Client: The target is a bacterial HicB-like antitoxin domain-containing protein, with this sequence: MSYRIRLLETEEGWSVSCLDLPGCHSQGANRDEALANIREAIALWLEVEAEEGGVRSVETMELAI
The starting antibody Fv, numbered sequentially along each chain, is: VH: QVQLVQSGAEVKKPGSSVKVSCKASGGSSRIGSISWVRQAPGQGLEWMGWILTAIDETNYAQKFQGRVIITADESSNTAYMELNSLKSEDTAVYYCAKLEIIGPTEIFGAPIITLSIWGQGTMVTVSS VL: DIVLTQTPLSLPVSLGDQASISCRSSQSVTDFSGNSSVHWYLQKPGQSPKLLIYKVSNRFSGVPDRFSGSGSGTDFTLKISRVEAEDLGVYFCSQRDPSGLTTFGAGTKLELK

The predicted pose of the binder on its target:
Amino acid sequence: MSYRIRLLETEEGWSVSCLDLPGCHSQGANRDEALANIREAIALWLEVEAEEGGVRSVETMELAI
Amino acid sequence: QVQLVQSGAEVKKPGSSVKVSCKASGGSSRIGSISWVRQAPGQGLEWMGWILTAIDETNYAQKFQGRVIITADESSNTAYMELNSLKSEDTAVYYCAKLEIIGPTEIFGAPIITLSIWGQGTMVTVSS
Amino acid sequence: DIVLTQTPLSLPVSLGDQASISCRSSQSVTDFSGNSSVHWYLQKPGQSPKLLIYKVSNRFSGVPDRFSGSGSGTDFTLKISRVEAEDLGVYFCSQRDPSGLTTFGAGTKLELK
């Protein structure tokens, strides 16, 4: 099973988000640490997923402004 | 609400091994990810390691690297901690605790990961 | 490794007193958003530890509002506004570093004078 992530290098370090799991983010002092930390966050997030039922559908769209 | 029930107390000789079990019951009854923490008599808490059950990954404190093996069996909803080459200083109460992420994380934040639910503890006594 | 130093190690009180426990980290434990993964646990006599406060100041479910947490950077504090008999025991702060390592303070024993 694979998940899409987005890494952002900043002056503070590395921020990482799981694009497939809304609200699942992490960080690290370097790239490898951020990757390890997002793996942990994803694993733990999936354990909670069933308990937080109530999500019926997810829509992603572009909104013109 | 999930509860963690641990195996009973054990008396071991130096040089032997112990395997403590931690079974999830109640609530969802899934074991989930587990951290192991020990407490020597009259002393504080010492983190030993954790297992991320969904991806079968472990992380061990350096002190226990090479001596500790943490596993989980999802079919029985049970996690295990095995400590090898026991010494008298390994006499302690061994706790399992649920490693849990609490709520969503802010963008640019770190996730909140805590030890939310603890087992009752297992006394392991190592004596000659 | 990040070291957590708790003070005091023993805190004798009378019931009804305000109590204050300090936890200081050897280096900053603050994330990019200004939040810290510092938690507090209470171990009552003869019991396993229980989560009390998470992320510095958030009370866990069922924890009375006489417990409060504060702090940032390297300095964190747990306060009990009015100590009750059920509050006696050992308080541990903990932190989780970016590598997933958890460390605990040595503990603060809250006990009757």

Consultant: Every structure and binding effect we discuss is a computational prediction rather than a measurement.

Client: What does H:Glu57Tyr do? This heavy-chain CDR-H2 glutamate forms a salt bridge with the target's Arg39.

Consultant: The mutation is predicted to be damaging, so the starting design remains the baseline. No reliable bound structure emerges. Tyrosine is neutral, and losing the charge pair is the likely cost.

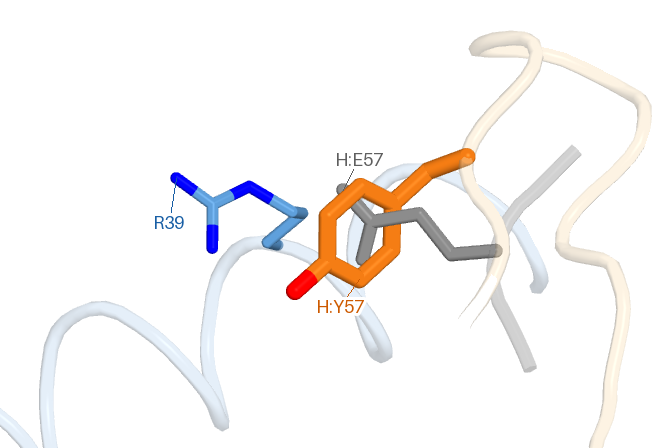
H:Glu57Tyr beside target Arg39, with the old side chain gray, the new one orange and the target blue. In every panel, a dashed line is a polar contact in that particular model; the description keeps to bonds found in a majority of the models.

Client: And H:Leu99Tyr, in CDR-H3, where leucine rests against target Leu44?

Consultant: This variant ranks lower, and its placement on the target is uncertain. A larger ring with a polar tip may fit poorly where two leucines meet.

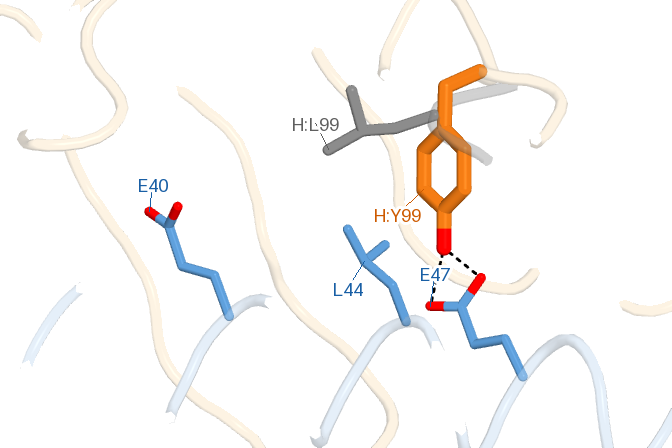
H:Leu99Tyr with target Glu40, Leu44 and Glu47.

Client: In the same loop, proline lies against target Gly23. How does H:Pro104Arg fare?

Consultant: It is a better predicted binder and becomes the baseline. The arginine only grazes Gly23 and His25, which explains little. Elsewhere, H:Arg30 gains contact with target Ala50 and Glu51, and H:Ala54 with Ala43, while H:Leu52 and H:Leu99 leave Leu44. H:Glu100 also no longer sits close to Glu51, so the shifted fit may relieve repulsion between these acids.

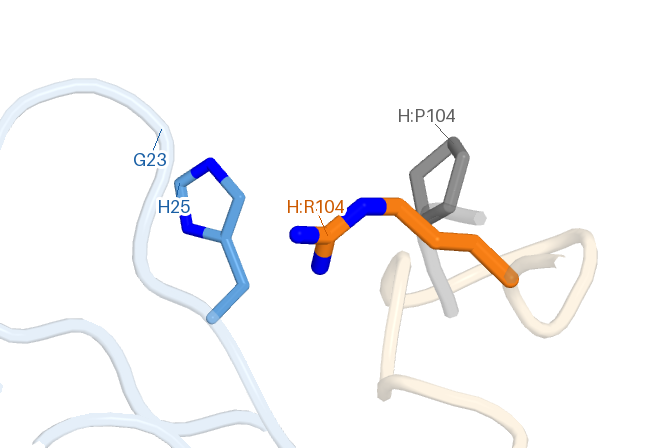
H:Pro104Arg with target Gly23 and His25, the old binder overlaid on the new pose.

Client: What about H:Phe108Ile? That CDR-H3 ring covers target Gly13, Trp14, Ser15 and Gln27.

Consultant: It is predicted to be harmful. Isoleucine retains only the Gln27 contact, and H:Thr105 loses its hydrogen bond to that residue. A side chain branched next to the backbone probably lies less well across these strands.

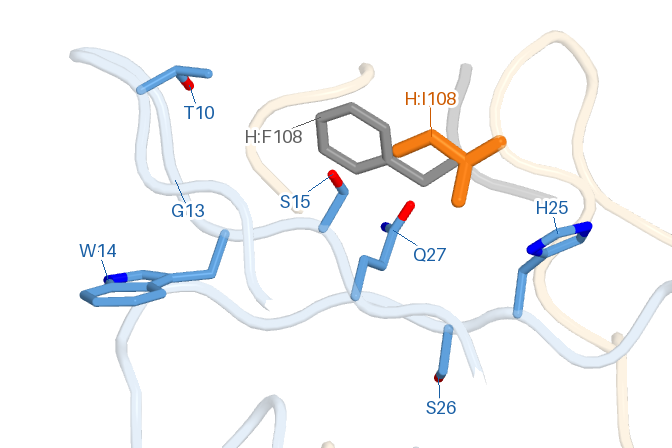
H:Phe108Ile with target residues including Gly13, Trp14, Ser15 and Gln27.

Client: On the light chain, a CDR-L1 serine brushes target Gln27. What happens with L:Ser33Thr?

Consultant: It is predicted to be tolerated, with no gain, so serine stays. Threonine makes the same faint contact, suggesting its extra methyl adds little. H:Phe108 loses contact with target Trp14 at no evident cost.

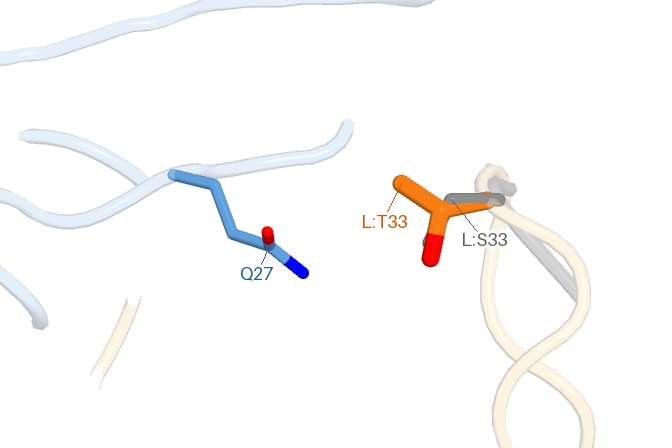
L:Ser33Thr with target Gln27.

Client: H:Leu52Val changes a CDR-H2 residue nestled against Glu40 and Ala43 of the target helix. What follows?

Consultant: The variant is expected to be a much weaker binder, with no dependable model of the complex. Valine is shorter and branches closer to the backbone, and either difference could spoil the fit.

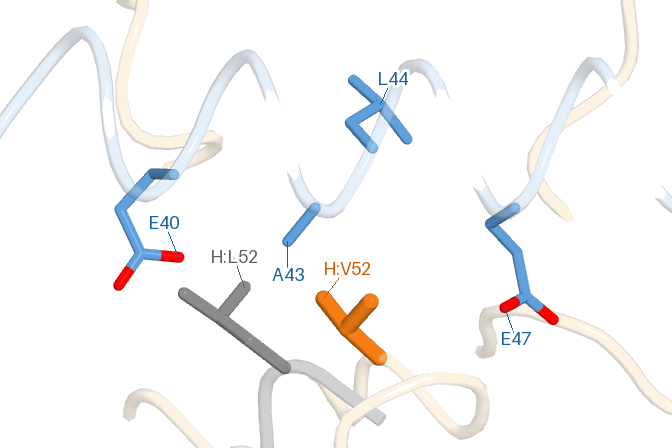
H:Leu52Val with target Glu40, Ala43, Leu44 and Glu47.

Client: How about H:Ala110Met, where CDR-H3 meets target Ser26 and Gln27?

Consultant: It ranks far lower, and the binding arrangement is unresolved. Alanine lets the loop lie close to the target strand, where methionine may have no room.

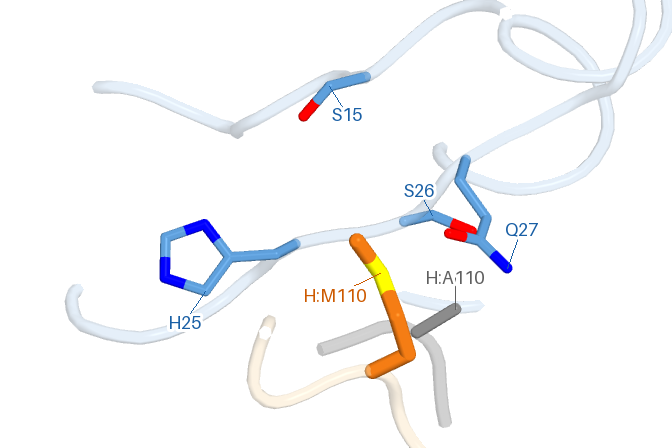
H:Ala110Met with target Ser15, His25, Ser26 and Gln27.

Client: A CDR-H1 glycine just reaches target Glu47. What does H:Gly32Arg do there?

Consultant: It is predicted to be severely damaging and yields no trustworthy complex. Although the charges are complementary, this position may need glycine's small size or backbone freedom.

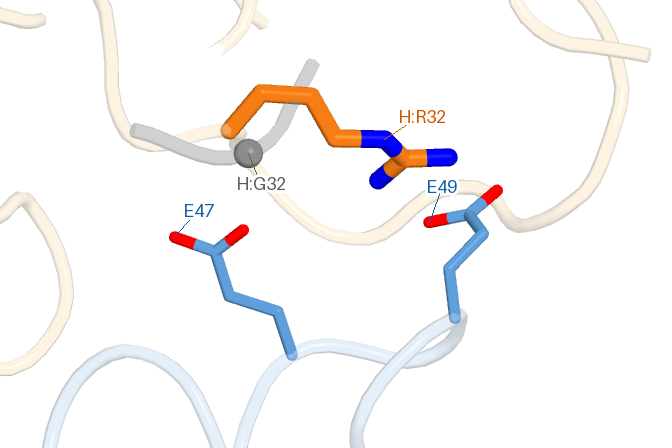
H:Gly32Arg with target Glu47 and Glu49.

Client: Also in CDR-H1, serine lightly touches target Glu51. What of H:Ser28Ile?

Consultant: It is a poorer predicted binder. Isoleucine finds no lasting target contact, and H:Arg30 loses its hydrogen bond to the backbone of target Ala50. The greasy side chain may unsettle the loop while burying nothing.

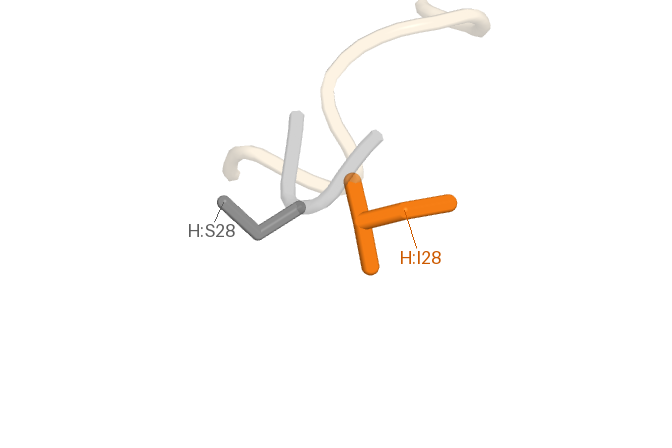
H:Ser28Ile, the old binder overlaid on the new pose, with no target residue near enough to draw.

Client: And L:Gly34Val? This CDR-L1 glycine has no consistent contact with the target.

Consultant: It is predicted to be advantageous and joins H:Pro104Arg in the baseline. Valine settles against target Gln27. L:Phe32 gains contact with Trp14 and a backbone hydrogen bond to Gln27, while L:Asn35 gains a hydrogen bond to Asn37. Filling a gap and stiffening the loop plausibly outweigh the losses: H:Leu52 packing with Glu40, H:Ile55 with Arg39, and the H:Lys98 salt bridge to Glu51.

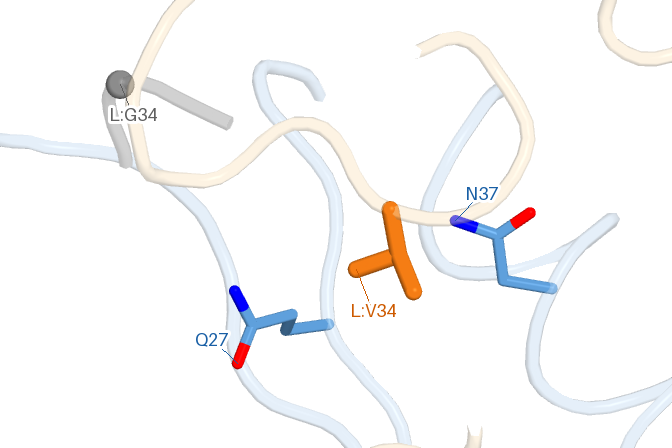
L:Gly34Val with target Gln27 and Asn37, the old binder overlaid on the new pose.

Client: In this baseline, H:Phe108 leans on target Ser15. How does H:Phe108Leu compare?

Consultant: It ranks about level, so phenylalanine stays. Leucine packs against Gln27 and its backbone hydrogen-bonds to His25, while H:Arg30 gains a backbone bond to target Glu51. A ring thus seems dispensable. Leucine may suit the site better than isoleucine because it branches farther out, though their baselines differ.

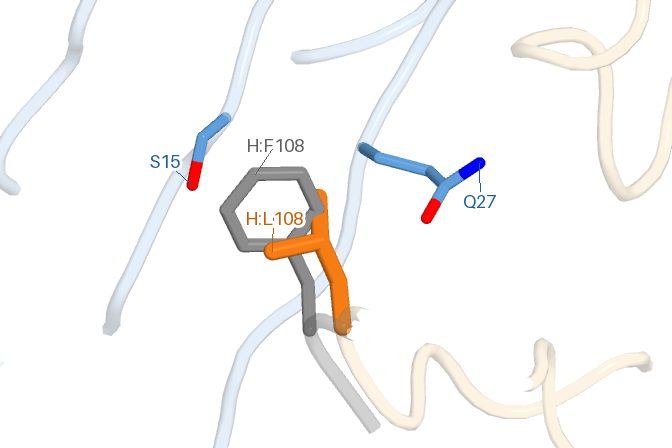
H:Phe108Leu with target Ser15 and Gln27.

Client: What about L:Pro98Ser in CDR-L3, where proline skims target Asp32, Glu33 and Ala36?

Consultant: It is predicted to be harmless but is not adopted. Serine still skims Asp32 and Ala36. Such glancing contacts probably contribute little with either residue.

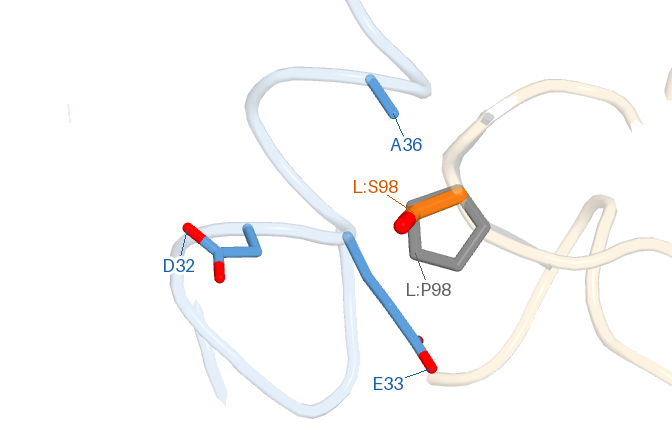
L:Pro98Ser with target Asp32, Glu33 and Ala36.

Client: H:Leu52 now has only slight contact with target Glu40 and Ala43. What does H:Leu52Ile do?

Consultant: The variant is a far poorer predicted binder. Isoleucine grazes Ala43 and Glu47, and these faint contacts do not explain so large a drop. Both valine and isoleucine branch at the beta carbon, which may distort the loop or crowd its neighbors.

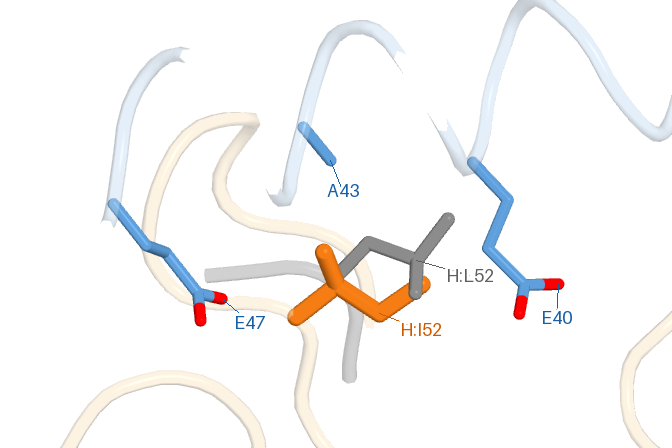
H:Leu52Ile with target Glu40, Ala43 and Glu47.

Client: In CDR-L1, asparagine hydrogen-bonds to target Asn37 and Glu40. How does L:Asn35Asp fare?

Consultant: It is expected to be a weaker binder. Both bonds disappear, and a negative charge sits near Glu40. Aspartate has nearly the same shape, so the likely cause is trading a hydrogen-bond donor for a repelling charge.

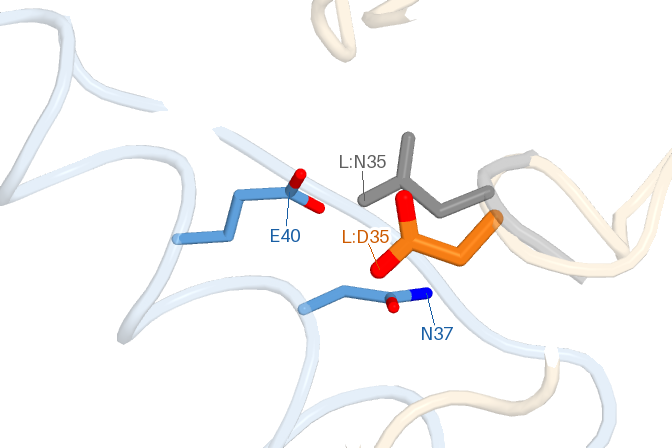
L:Asn35Asp with target Asn37 and Glu40.

Client: And L:Arg96Tyr, at the CDR-L3 arginine that forms a salt bridge with target Glu40?

Consultant: That ranks lower. Tyrosine hardly reaches Glu40, L:Phe32 loses contact with Trp14, and L:Asn35 loses its bond to Asn37. H:Leu52 regains packing with Glu40 and H:Arg30 gains a backbone bond to Glu51, but these apparently cannot replace the charge pair.

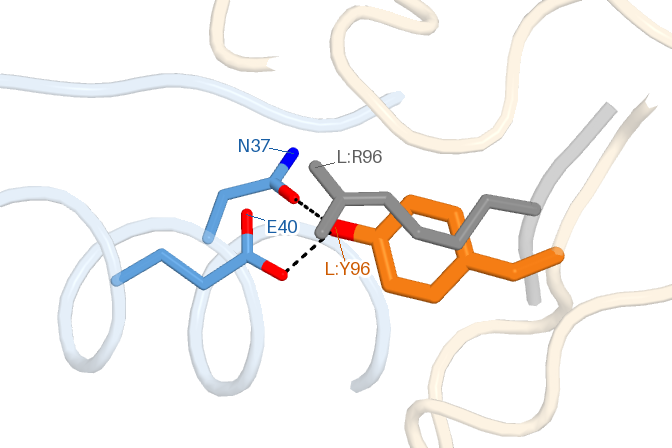
L:Arg96Tyr with target Asn37 and Glu40.

Client: What happens with H:Thr53Val, where CDR-H2 brushes target Glu47?

Consultant: It is predicted to be tolerated, leaving the baseline unchanged. Valine has a similar shape and makes the same light contact, so threonine's hydroxyl seems unimportant.

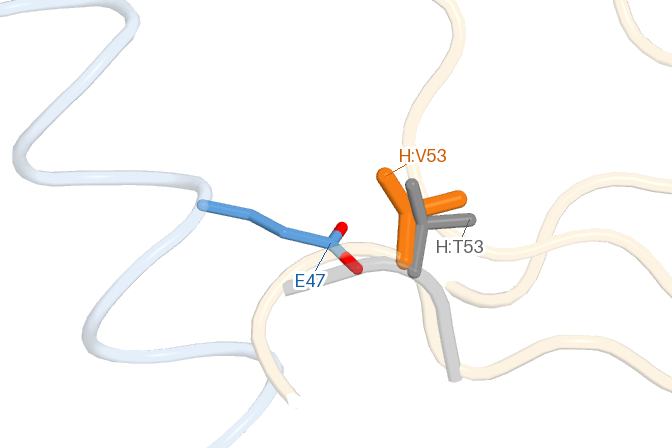
H:Thr53Val with target Glu47.

Client: A CDR-H3 proline rests on target Ala41. What does H:Pro111Leu do?

Consultant: It is expected to be a much stronger binder and becomes the baseline. Leucine keeps the Ala41 contact and forms a backbone-to-backbone hydrogen bond with target His25. H:Arg104 now bonds to the backbone of Gly23, and H:Ile113 also packs against Ala41. Proline has no backbone NH, so replacing it plausibly lets the loop pair with the target strand.

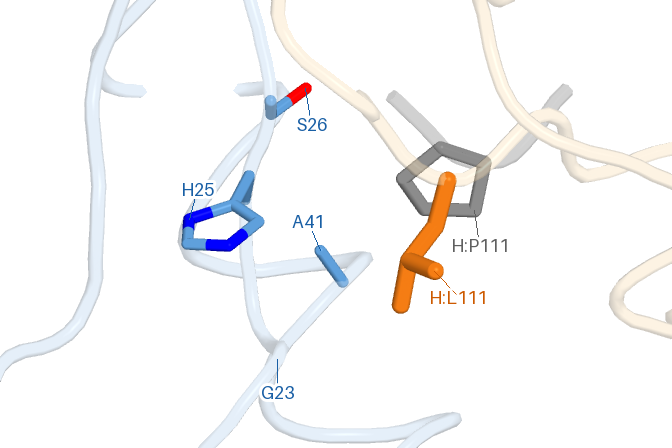
H:Pro111Leu with target Gly23, His25, Ser26 and Ala41.

Client: Which design is best overall?

Consultant: The one with H:Pro104Arg + L:Gly34Val + H:Pro111Leu ranks far higher than the start and has a confidently predicted interface. Its sequence is: VH: QVQLVQSGAEVKKPGSSVKVSCKASGGSSRIGSISWVRQAPGQGLEWMGWILTAIDETNYAQKFQGRVIITADESSNTAYMELNSLKSEDTAVYYCAKLEIIGRTEIFGALIITLSIWGQGTMVTVSS VL: DIVLTQTPLSLPVSLGDQASISCRSSQSVTDFSVNSSVHWYLQKPGQSPKLLIYKVSNRFSGVPDRFSGSGSGTDFTLKISRVEAEDLGVYFCSQRDPSGLTTFGAGTKLELK

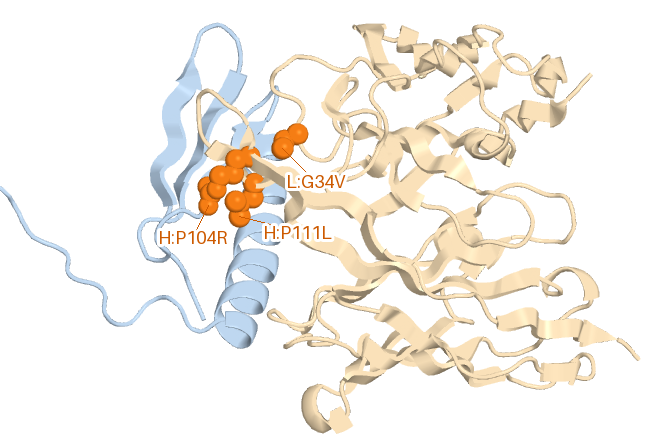
The final complex, target pale blue and binder pale orange, with changed side chains as orange spheres.

Client: So what does this target want from a binder?

Consultant: The predictions favor complementary charges along its helix: H:Glu57 for Arg39, and L:Arg96 with the neutral donor L:Asn35 for Glu40. In the final model, H:Ser33 also hydrogen-bonds to Glu47, H:Lys98 pairs with Glu51, and H:Ile101 and H:Ile113 cover Leu44, though none of these four is varied.

Along the target strands, they favor leucine at H:111 with its backbone available to His25, arginine at H:104 near Gly23, a small alanine at H:110, and phenylalanine or leucine at H:108. Valine at L:34 fits against Gln27, near the broad contact made by L:Phe32. Conservative changes at L:33 and H:53, and serine at L:98, make little difference.

They disfavor tyrosine in place of either salt bridge or H:Leu99, an added acid beside Glu40, beta-branched residues at H:52 or H:108, and bulky replacements at H:28, H:32 or H:110.